The target is a Lambda NinG family protein from a marine sediment metagenome.

Target sequence: MSKKHGLRYWKKKAWFEFSRYIRLRDAIKTTHTKDRVLCCTCGKEYPAFGIGCVQAGHFVPGRGNAILFEIYGCHAQCYNCNITKKGAWPEYMEFMLKEYDRYAVDELLKMNKTVKKYTPVELEEKRDEYKQMYNDLKEL

Starting minibinder: MSSREKRALKLRLRRFFRELVRRLRRGGPSRSSVSAALREIAEETQEILEEADEGDTRFRRQIIEQSALFAILIRQLAR

In silico complex, binder last:
Amino acid sequence: MSKKHGLRYWKKKAWFEFSRYIRLRDAIKTTHTKDRVLCCTCGKEYPAFGIGCVQAGHFVPGRGNAILFEIYGCHAQCYNCNITKKGAWPEYMEFMLKEYDRYAVDELLKMNKTVKKYTPVELEEKRDEYKQMYNDLKEL
Amino acid sequence: MSSREKRALKLRLRRFFRELVRRLRRGGPSRSSVSAALREIAEETQEILEEADEGDTRFRRQIIEQSALFAILIRQLAR
């Protein structure tokens, strides 16, 4: 039986599963492989996992709860773009408009203005969901 | 649509995909069997979208994106 855990624990677990799902999703989308991925903002190729791999970078900066686990708001980014260039937001905006449409971008920006408070149960459900989504892609 | 109902539709798509892959592996994937499987997943995806709320654009996008990823993986079996 697992111990009862709080918000911080389940948010960490959900983020782990979400971020590795994002990286695997983008590897398949951009290279049609599971192990190499293109950074959405600079276009350079990196490992999806392991040493030197991409990170899951948010389009809307700040990692607010309302957009934290929005799969359209998060894409593979290299360390230079995500960390050094603080998300490379002008390039990210261009990517989002090309990859999706203006209404999807506006929806994400509007969502970021809302307050979202998670319960531990909601976060555990997100962990389970993204773990399953990852396994569905990985095991083929 | 409730969260439970949405999870059920996602699970339905996932199970359909896994069954297609089992069938392809069992029969040895060919260009024709892969093409048929791609049509089947597209048809199942459309049926799922017909059950989803038309106004729930984020859920519908998630279904479409998952289906597209599955299609990429199915195509890899013919290589």
């Amino acid at each position: 039986m697992s111990k009862k855990h709080g918000l911080r624990y389940w948010k960490k677990k959900a983020w782990f599963e979400f971020s590795r799902y994002i990286r695997l999703r983008d590897a398949i989308k951009t290279t049609h492989t599971k192990d190499r991925v293109l950074c959405c903002t600079c276009g350079k190729e990196y490992p999806a996992f392991g040493i030197g791999c991409v990170q899951a970078g948010h389009f809307v900066p700040g990692r607010g709860n309302a957009i934290l686990f929005e799969i359209y708001g998060c894409h593979a980014q290299c360390y230079n773009c995500n960390i050094t260039k603080k998300g490379a937001w002008p390039e990210y905006m261009e990517f989002m408009l090309k990859e999706y449409d203006r209404y999807a971008v506006d929806e994400l920006l509007k969502m970021n203005k809302t307050v979202k408070k998670y319960t531990p149960v909601e976060l555990e459900e997100k962990r389970d969901e993204y773990k399953q989504m990852y396994n569905d892609l990985k095991e083929l | 649509m409730s969260s439970r109902e949405k999870r059920a539709l996602k699970l339905r798509l996932r199970r359909f995909f896994r069954e297609l892959v089992r069938r392809l592996r069992r029969g040895g994937p060919s260009r024709s069997s892969v093409s048929a499987a791609l049509r089947e997943i597209a048809e199942e995806t459309q049926e799922i979208l017909e059950e989803a709320d038309e106004g729930d654009t984020r859920f519908r996008r998630q279904i479409i994106e998952q289906s597209a990823l599955f299609a990429i993986l199915i195509r890899q079996l013919a290589r």

All structures here are computed rather than measured, and every statement about binding is a prediction drawn from a modeled interface.

The first candidate carries R14Y in the binder's first helix and is predicted to bind much more weakly. Arg14 lies against the target's Gln132 and forms a salt bridge with its Asp136. Tyrosine still touches Asp136 but has no charge to pair with it, and the binder's Leu73 also slips off the target's Leu137. Either loss could contribute. The starting design remains the parent sequence.

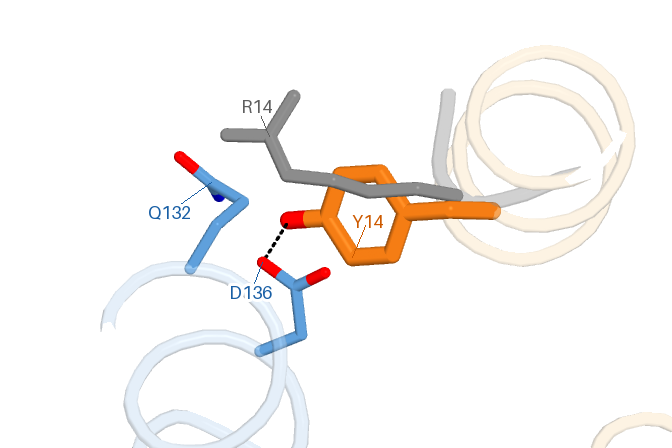
R14Y beside the target's Gln132 and Asp136, with the old side chain in gray, the new one in orange and target residues in blue. In every panel, a dashed line is a polar contact in that particular model; the text counts only contacts that most of the models share.

Q66L and L73I, both in the third helix, together rank better. Gln66 donates or accepts a hydrogen bond at the target's Tyr21, which leucine only grazes. Ile73 keeps the old leucine's contacts with the target's Ile28 and Leu140 but leaves Leu137. The gains appear elsewhere: the binder's Thr57, Arg58 and Glu65 now reach the target's Glu107, Glu70 and Tyr100, respectively. The helix may be settling differently, though neither substitution can take the credit alone. Both go into the new parent sequence.

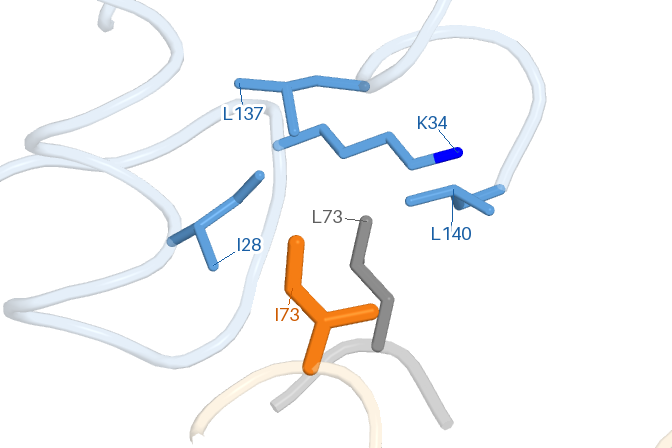
L73I with the target's Ile28, Lys34, Leu137 and Leu140.

With R14L, the ranking is essentially unchanged. Leucine gives up arginine's hydrogen bond to the target's Gln132 and its salt bridge to Asp136, but rests against Met133 and Asp136. Meanwhile, the binder's Arg4 pairs with the target's Glu125. Nonpolar contact and small adjustments apparently compensate, so this parent sequence does not need a charge at position 14. It keeps Arg14 nonetheless.

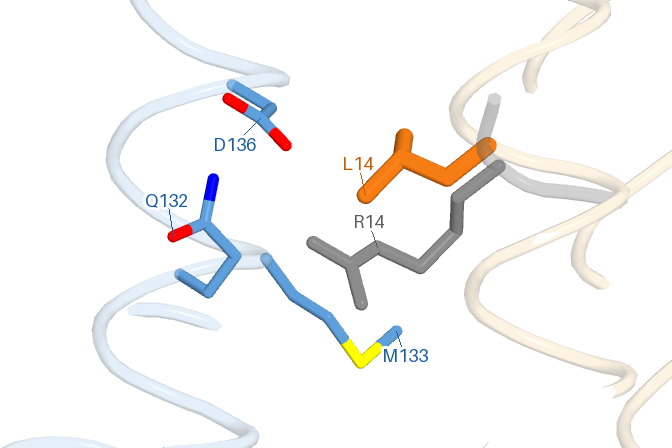
R14L with the target's Gln132, Met133 and Asp136.

The combination of R58Q and E65I is strongly disfavored by the calculation and is dropped. In the parent sequence, Arg58 forms a salt bridge with the target's Glu70 and touches Met111, while Glu65 leans on the target's Tyr100. The candidate has no reliable bound arrangement, so its contacts cannot be read. Both substitutions remove a charge from the third helix, and their effects cannot be separated.

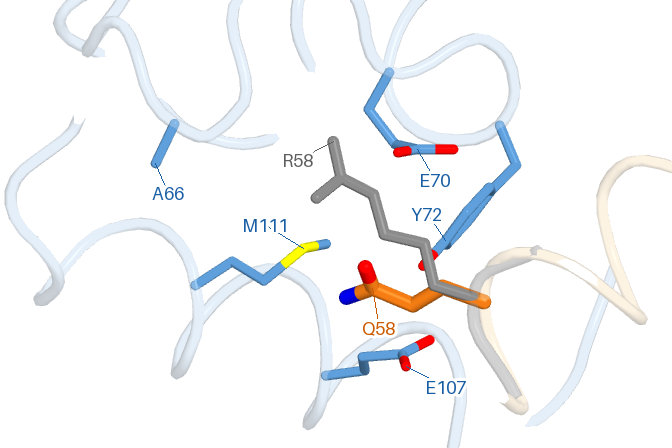
R58Q, overlaid on the earlier design's pose, with the target's Ala66, Glu70, Tyr72, Glu107 and Met111.

R61E, on the same helix, ranks far worse and is also set aside. Arg61 lies along the target's Tyr72 and Ala104 and pairs with its Asp101. With glutamate, the model cannot place the binder with confidence. Repulsion is the likely reason, since the substitution would put a negative charge near the target's Asp101 and Glu107.

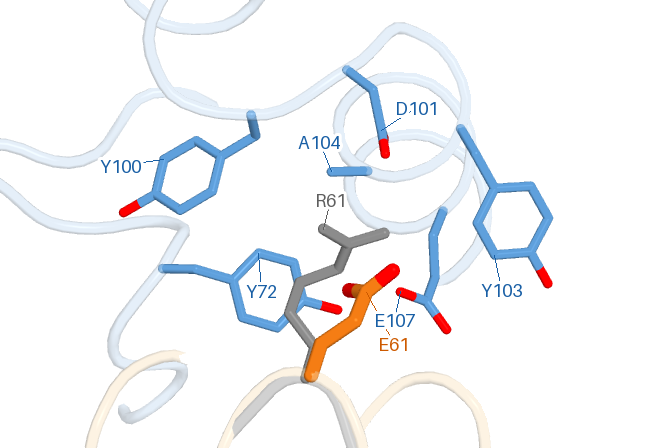
R61E, overlaid on the earlier design's pose, with the target's Tyr72, Tyr100, Asp101, Tyr103, Ala104 and Glu107.

A candidate with R7K and R14W ranks about level with the parent sequence, which stays in place. Arg7 forms a salt bridge with the target's Glu125, whereas lysine finds no lasting partner. Trp14 trades arginine's polar bonds for a broad contact with the target's Met133, Asp136 and Leu137. As with leucine, nonpolar surface seems an acceptable substitute here.

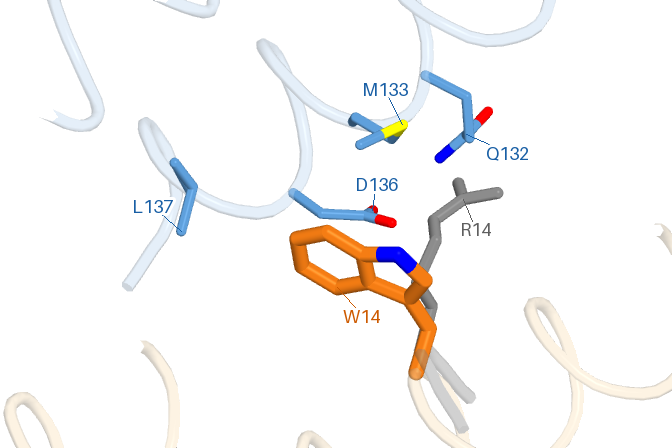
R14W with the target's Gln132, Met133, Asp136 and Leu137.

F70W, in the third helix, is predicted to strengthen binding greatly. The binder's Phe70 only brushes the target's Leu137, but tryptophan spreads across Asp136, Leu137 and Leu140. Its larger ring system plausibly covers a mostly hydrophobic patch that phenylalanine cannot span. The binder's Phe17 and Val21 lose their hold on Leu140, evidently an affordable price. Trp70 joins the parent sequence.

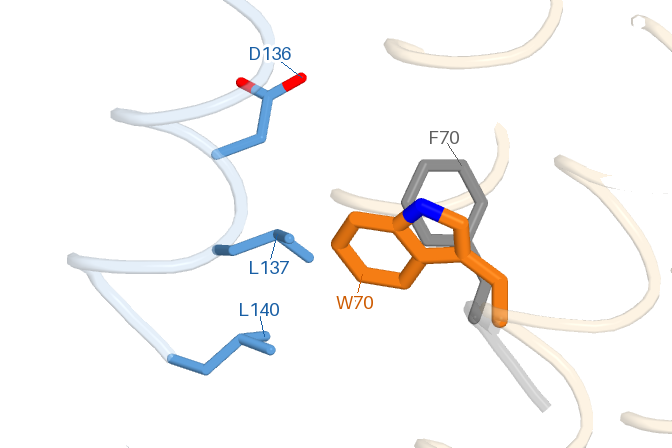
F70W with the target's Asp136, Leu137 and Leu140.

Pairing R7Y with R18H is computed to be unfavorable, and neither is kept. These first-helix arginines form salt bridges with the target, Arg7 to Glu125 and Arg18 to Asp136 and Glu139. Tyr7 instead touches the target's Glu129 and hydrogen bonds to Gln132, while His18 hydrogen bonds to Asp136 but no longer reaches Glu139. Largely neutral rings probably suit this acidic surface less well, though the cost cannot be assigned to either one.

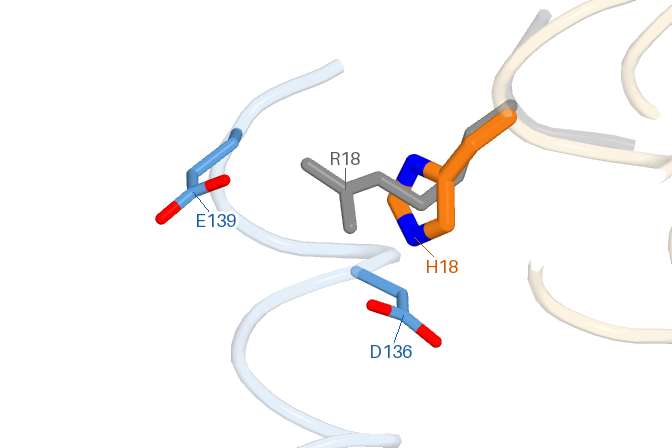
R18H with the target's Asp136 and Glu139.

E65D ranks worse, leaving the parent sequence as it is. The binder's Glu65 rests on the target's Tyr100, but aspartate, one methylene shorter, scarcely reaches that ring or Tyr72. The binder's Arg58 and Gln62 also loosen against the target's Glu70. Because the charge is unchanged, reach is the likely issue, perhaps along with aspartate's poorer fit in a helix.

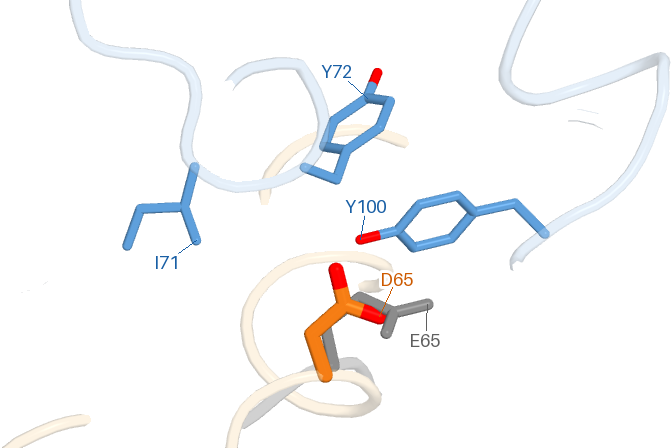
E65D with the target's Ile71, Tyr72 and Tyr100.

Together, R14Y and R61Q are predicted to weaken binding and are not carried forward. Tyr14 turns toward the target's Glu129 and Met133, abandoning arginine's bonds to Gln132 and Asp136. Gln61 stays on the target's Tyr72 and Ala104 and adds Tyr100, but loses the salt bridges to Asp101 and Glu107. Tyrosine's earlier showing makes it a suspect, although this pair does not isolate it.

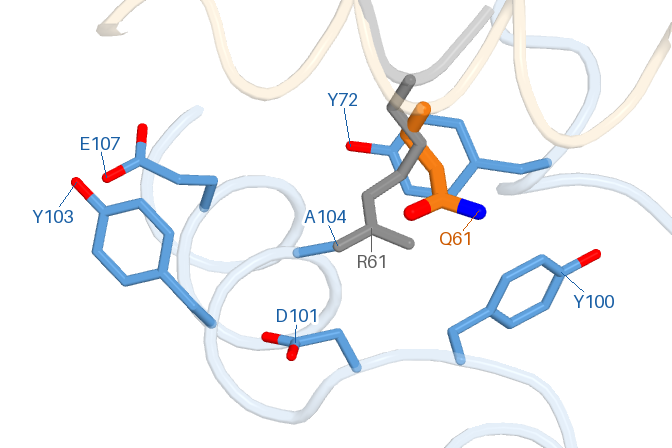
R61Q with the target's Tyr72, Tyr100, Asp101, Tyr103, Ala104 and Glu107.

The calculation strongly disfavors K10A with W70F, and the parent sequence stands. Alanine cannot make Lys10's salt bridge to the target's Glu129. Phe70 retains the target's Leu137 but lets go of Asp136 and Leu140, and the binder's Phe17 and Val21 return to Leu140. This mirrors the gain from F70W, so the smaller ring probably explains much of the drop, with the lysine's share unknown.

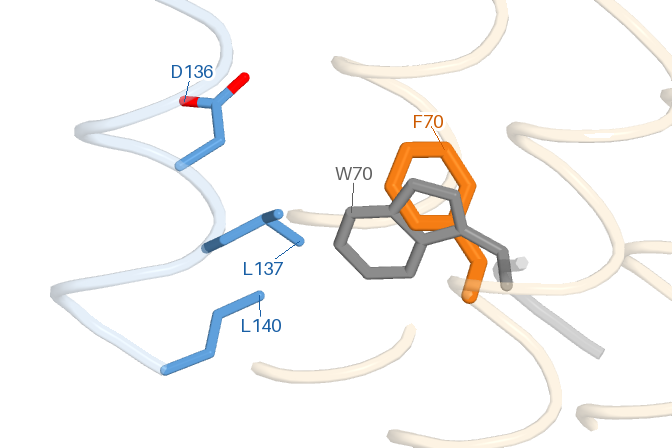
W70F with the target's Asp136, Leu137 and Leu140.

With I73A, the binder is predicted to bind more weakly, so isoleucine stays. Both side chains touch the target's Leu140, though alanine offers less nonpolar surface. Farther along the helix, the binder's Arg58 loses its hydrogen bond to the backbone of the target's Ala66 and its packing against Glu70. A small shift of the helix may be responsible, since the local contacts explain little.

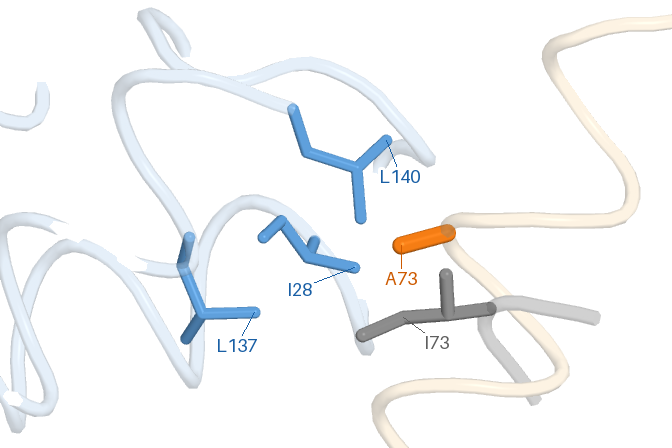
I73A with the target's Ile28, Leu137 and Leu140.

R18Y combined with E65R ranks far worse and is discarded. Tyrosine removes the charge that Arg18 offers the target's Asp136 and Glu139. Arginine reverses the charge at binder position 65, beside the target's Tyr100 and within reach of its Arg25 and Lys29 in earlier models or related designs. No dependable complex emerges, so lost attraction and new repulsion are both only possibilities.

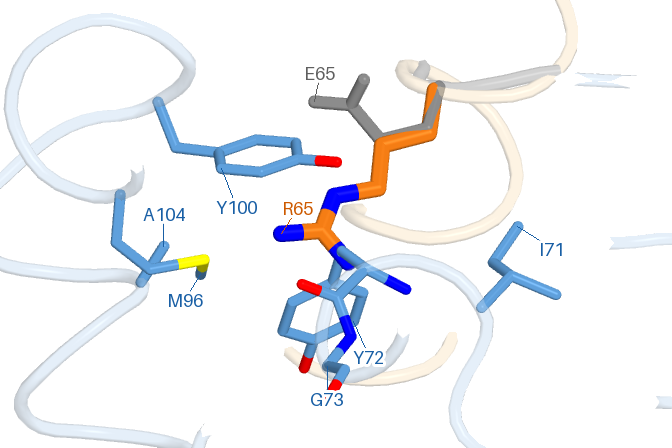
E65R, overlaid on the earlier design's pose, with the target's Ile71, Tyr72, Gly73, Met96, Tyr100 and Ala104.

T57K and R58H leave predicted binding about where it was and are not adopted. Thr57 hydrogen bonds to the target's Glu107, while lysine reaches Tyr103 instead. His58 gives up arginine's links to the target's Ala66 and Glu70, but hydrogen bonds to Tyr72 and lies against Glu107 and Met111. This end of the third helix seems able to exchange one set of polar partners for another.

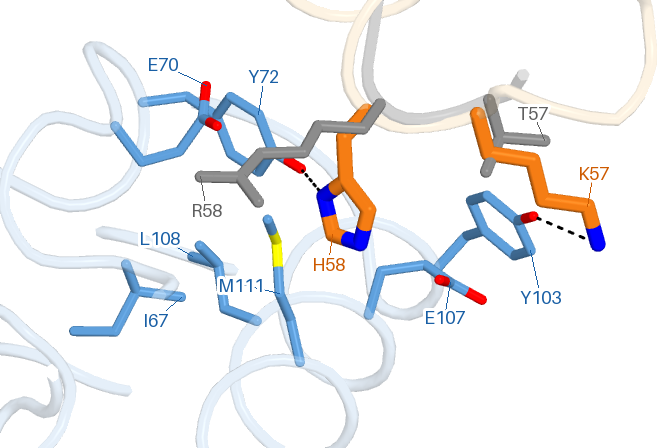
T57K and R58H with the target's Ile67, Glu70, Tyr72, Tyr103, Glu107, Leu108 and Met111.

The calculation is similarly indifferent to T57V with R61Q, and the parent sequence is retained. Valine replaces threonine's hydrogen bond with packing on the target's Ala104 and Glu107. Gln61 again loses the salt bridges while lying against the target's Tyr72, Tyr100 and Ala104, and the binder's Glu65 pairs with the target's Arg25. A neutral residue can therefore serve at position 61, at least alongside Val57, where glutamate alone fares badly.

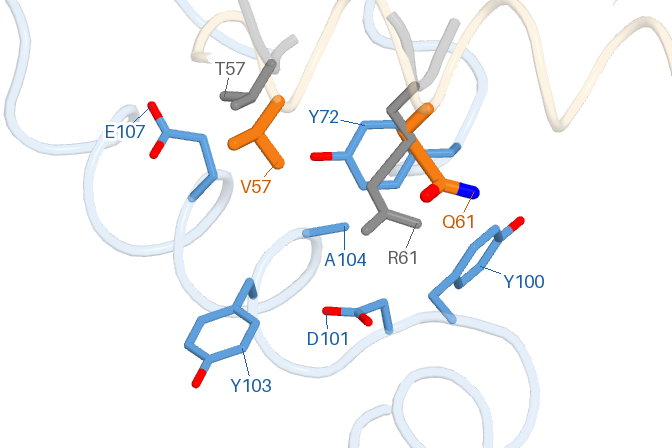
T57V and R61Q with the target's Tyr72, Tyr100, Asp101, Tyr103, Ala104 and Glu107.

V21G plus I73A makes no clear difference to the ranking and is not taken up. Binder position 21 hardly meets the target's Leu140 as either valine or glycine. Ala73 contacts the target's Ile28 instead of Leu140, and the binder's Leu69 also gains Ile28. Since I73A alone ranks worse, glycine may permit a compensating shift, but the contacts do not establish this.

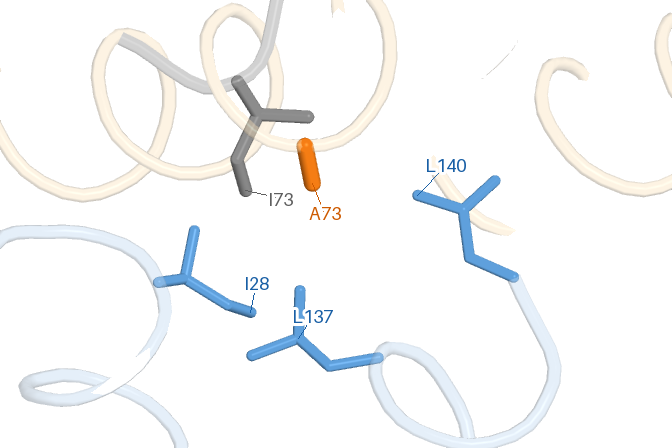
I73A with the target's Ile28, Leu137 and Leu140.

The best design overall carries Q66L, F70W and L73I. It ranks far better than the start, and its interface is predicted with confidence.

Final sequence: MSSREKRALKLRLRRFFRELVRRLRRGGPSRSSVSAALREIAEETQEILEEADEGDTRFRRQIIELSALWAIIIRQLAR

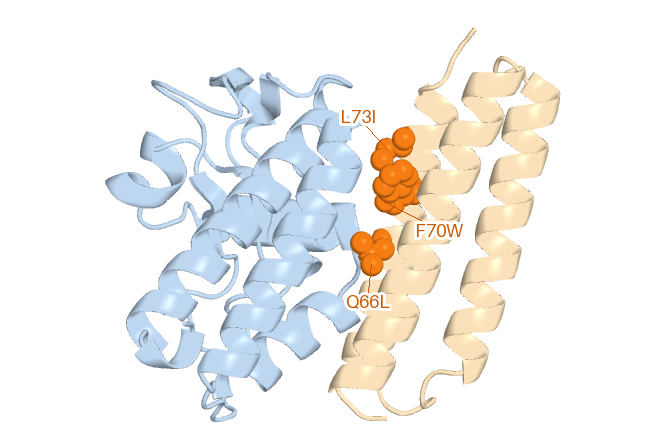
The whole final complex, with the target in pale blue, the binder in pale orange and side chains that differ from the start as orange spheres.

Above all, the predictions favor a large aromatic side chain at binder position 70, with tryptophan covering the target's Asp136, Leu137 and Leu140. Leu69 and Ile73 extend that hydrophobic contact, and trimming Ile73 alone is disfavored. Along the first helix, the favored design sets Arg7, Lys10, Arg14 and Arg18 against the target's Glu125, Glu129, Asp136 and Glu139, although not every salt bridge is essential. Position 14 accepts leucine, or tryptophan alongside Lys7, while both candidates with tyrosine there rank worse.

Early in the third helix, the predictions favor keeping Glu65 against the target's Tyr100, since every candidate that changes it ranks worse, even with aspartate. Position 61 suits arginine or, alongside Val57, glutamine, and positions 57 and 58 allow some variety. The clearest things to avoid are a negative charge at position 61, a shorter side chain at 65 and a smaller ring at 70.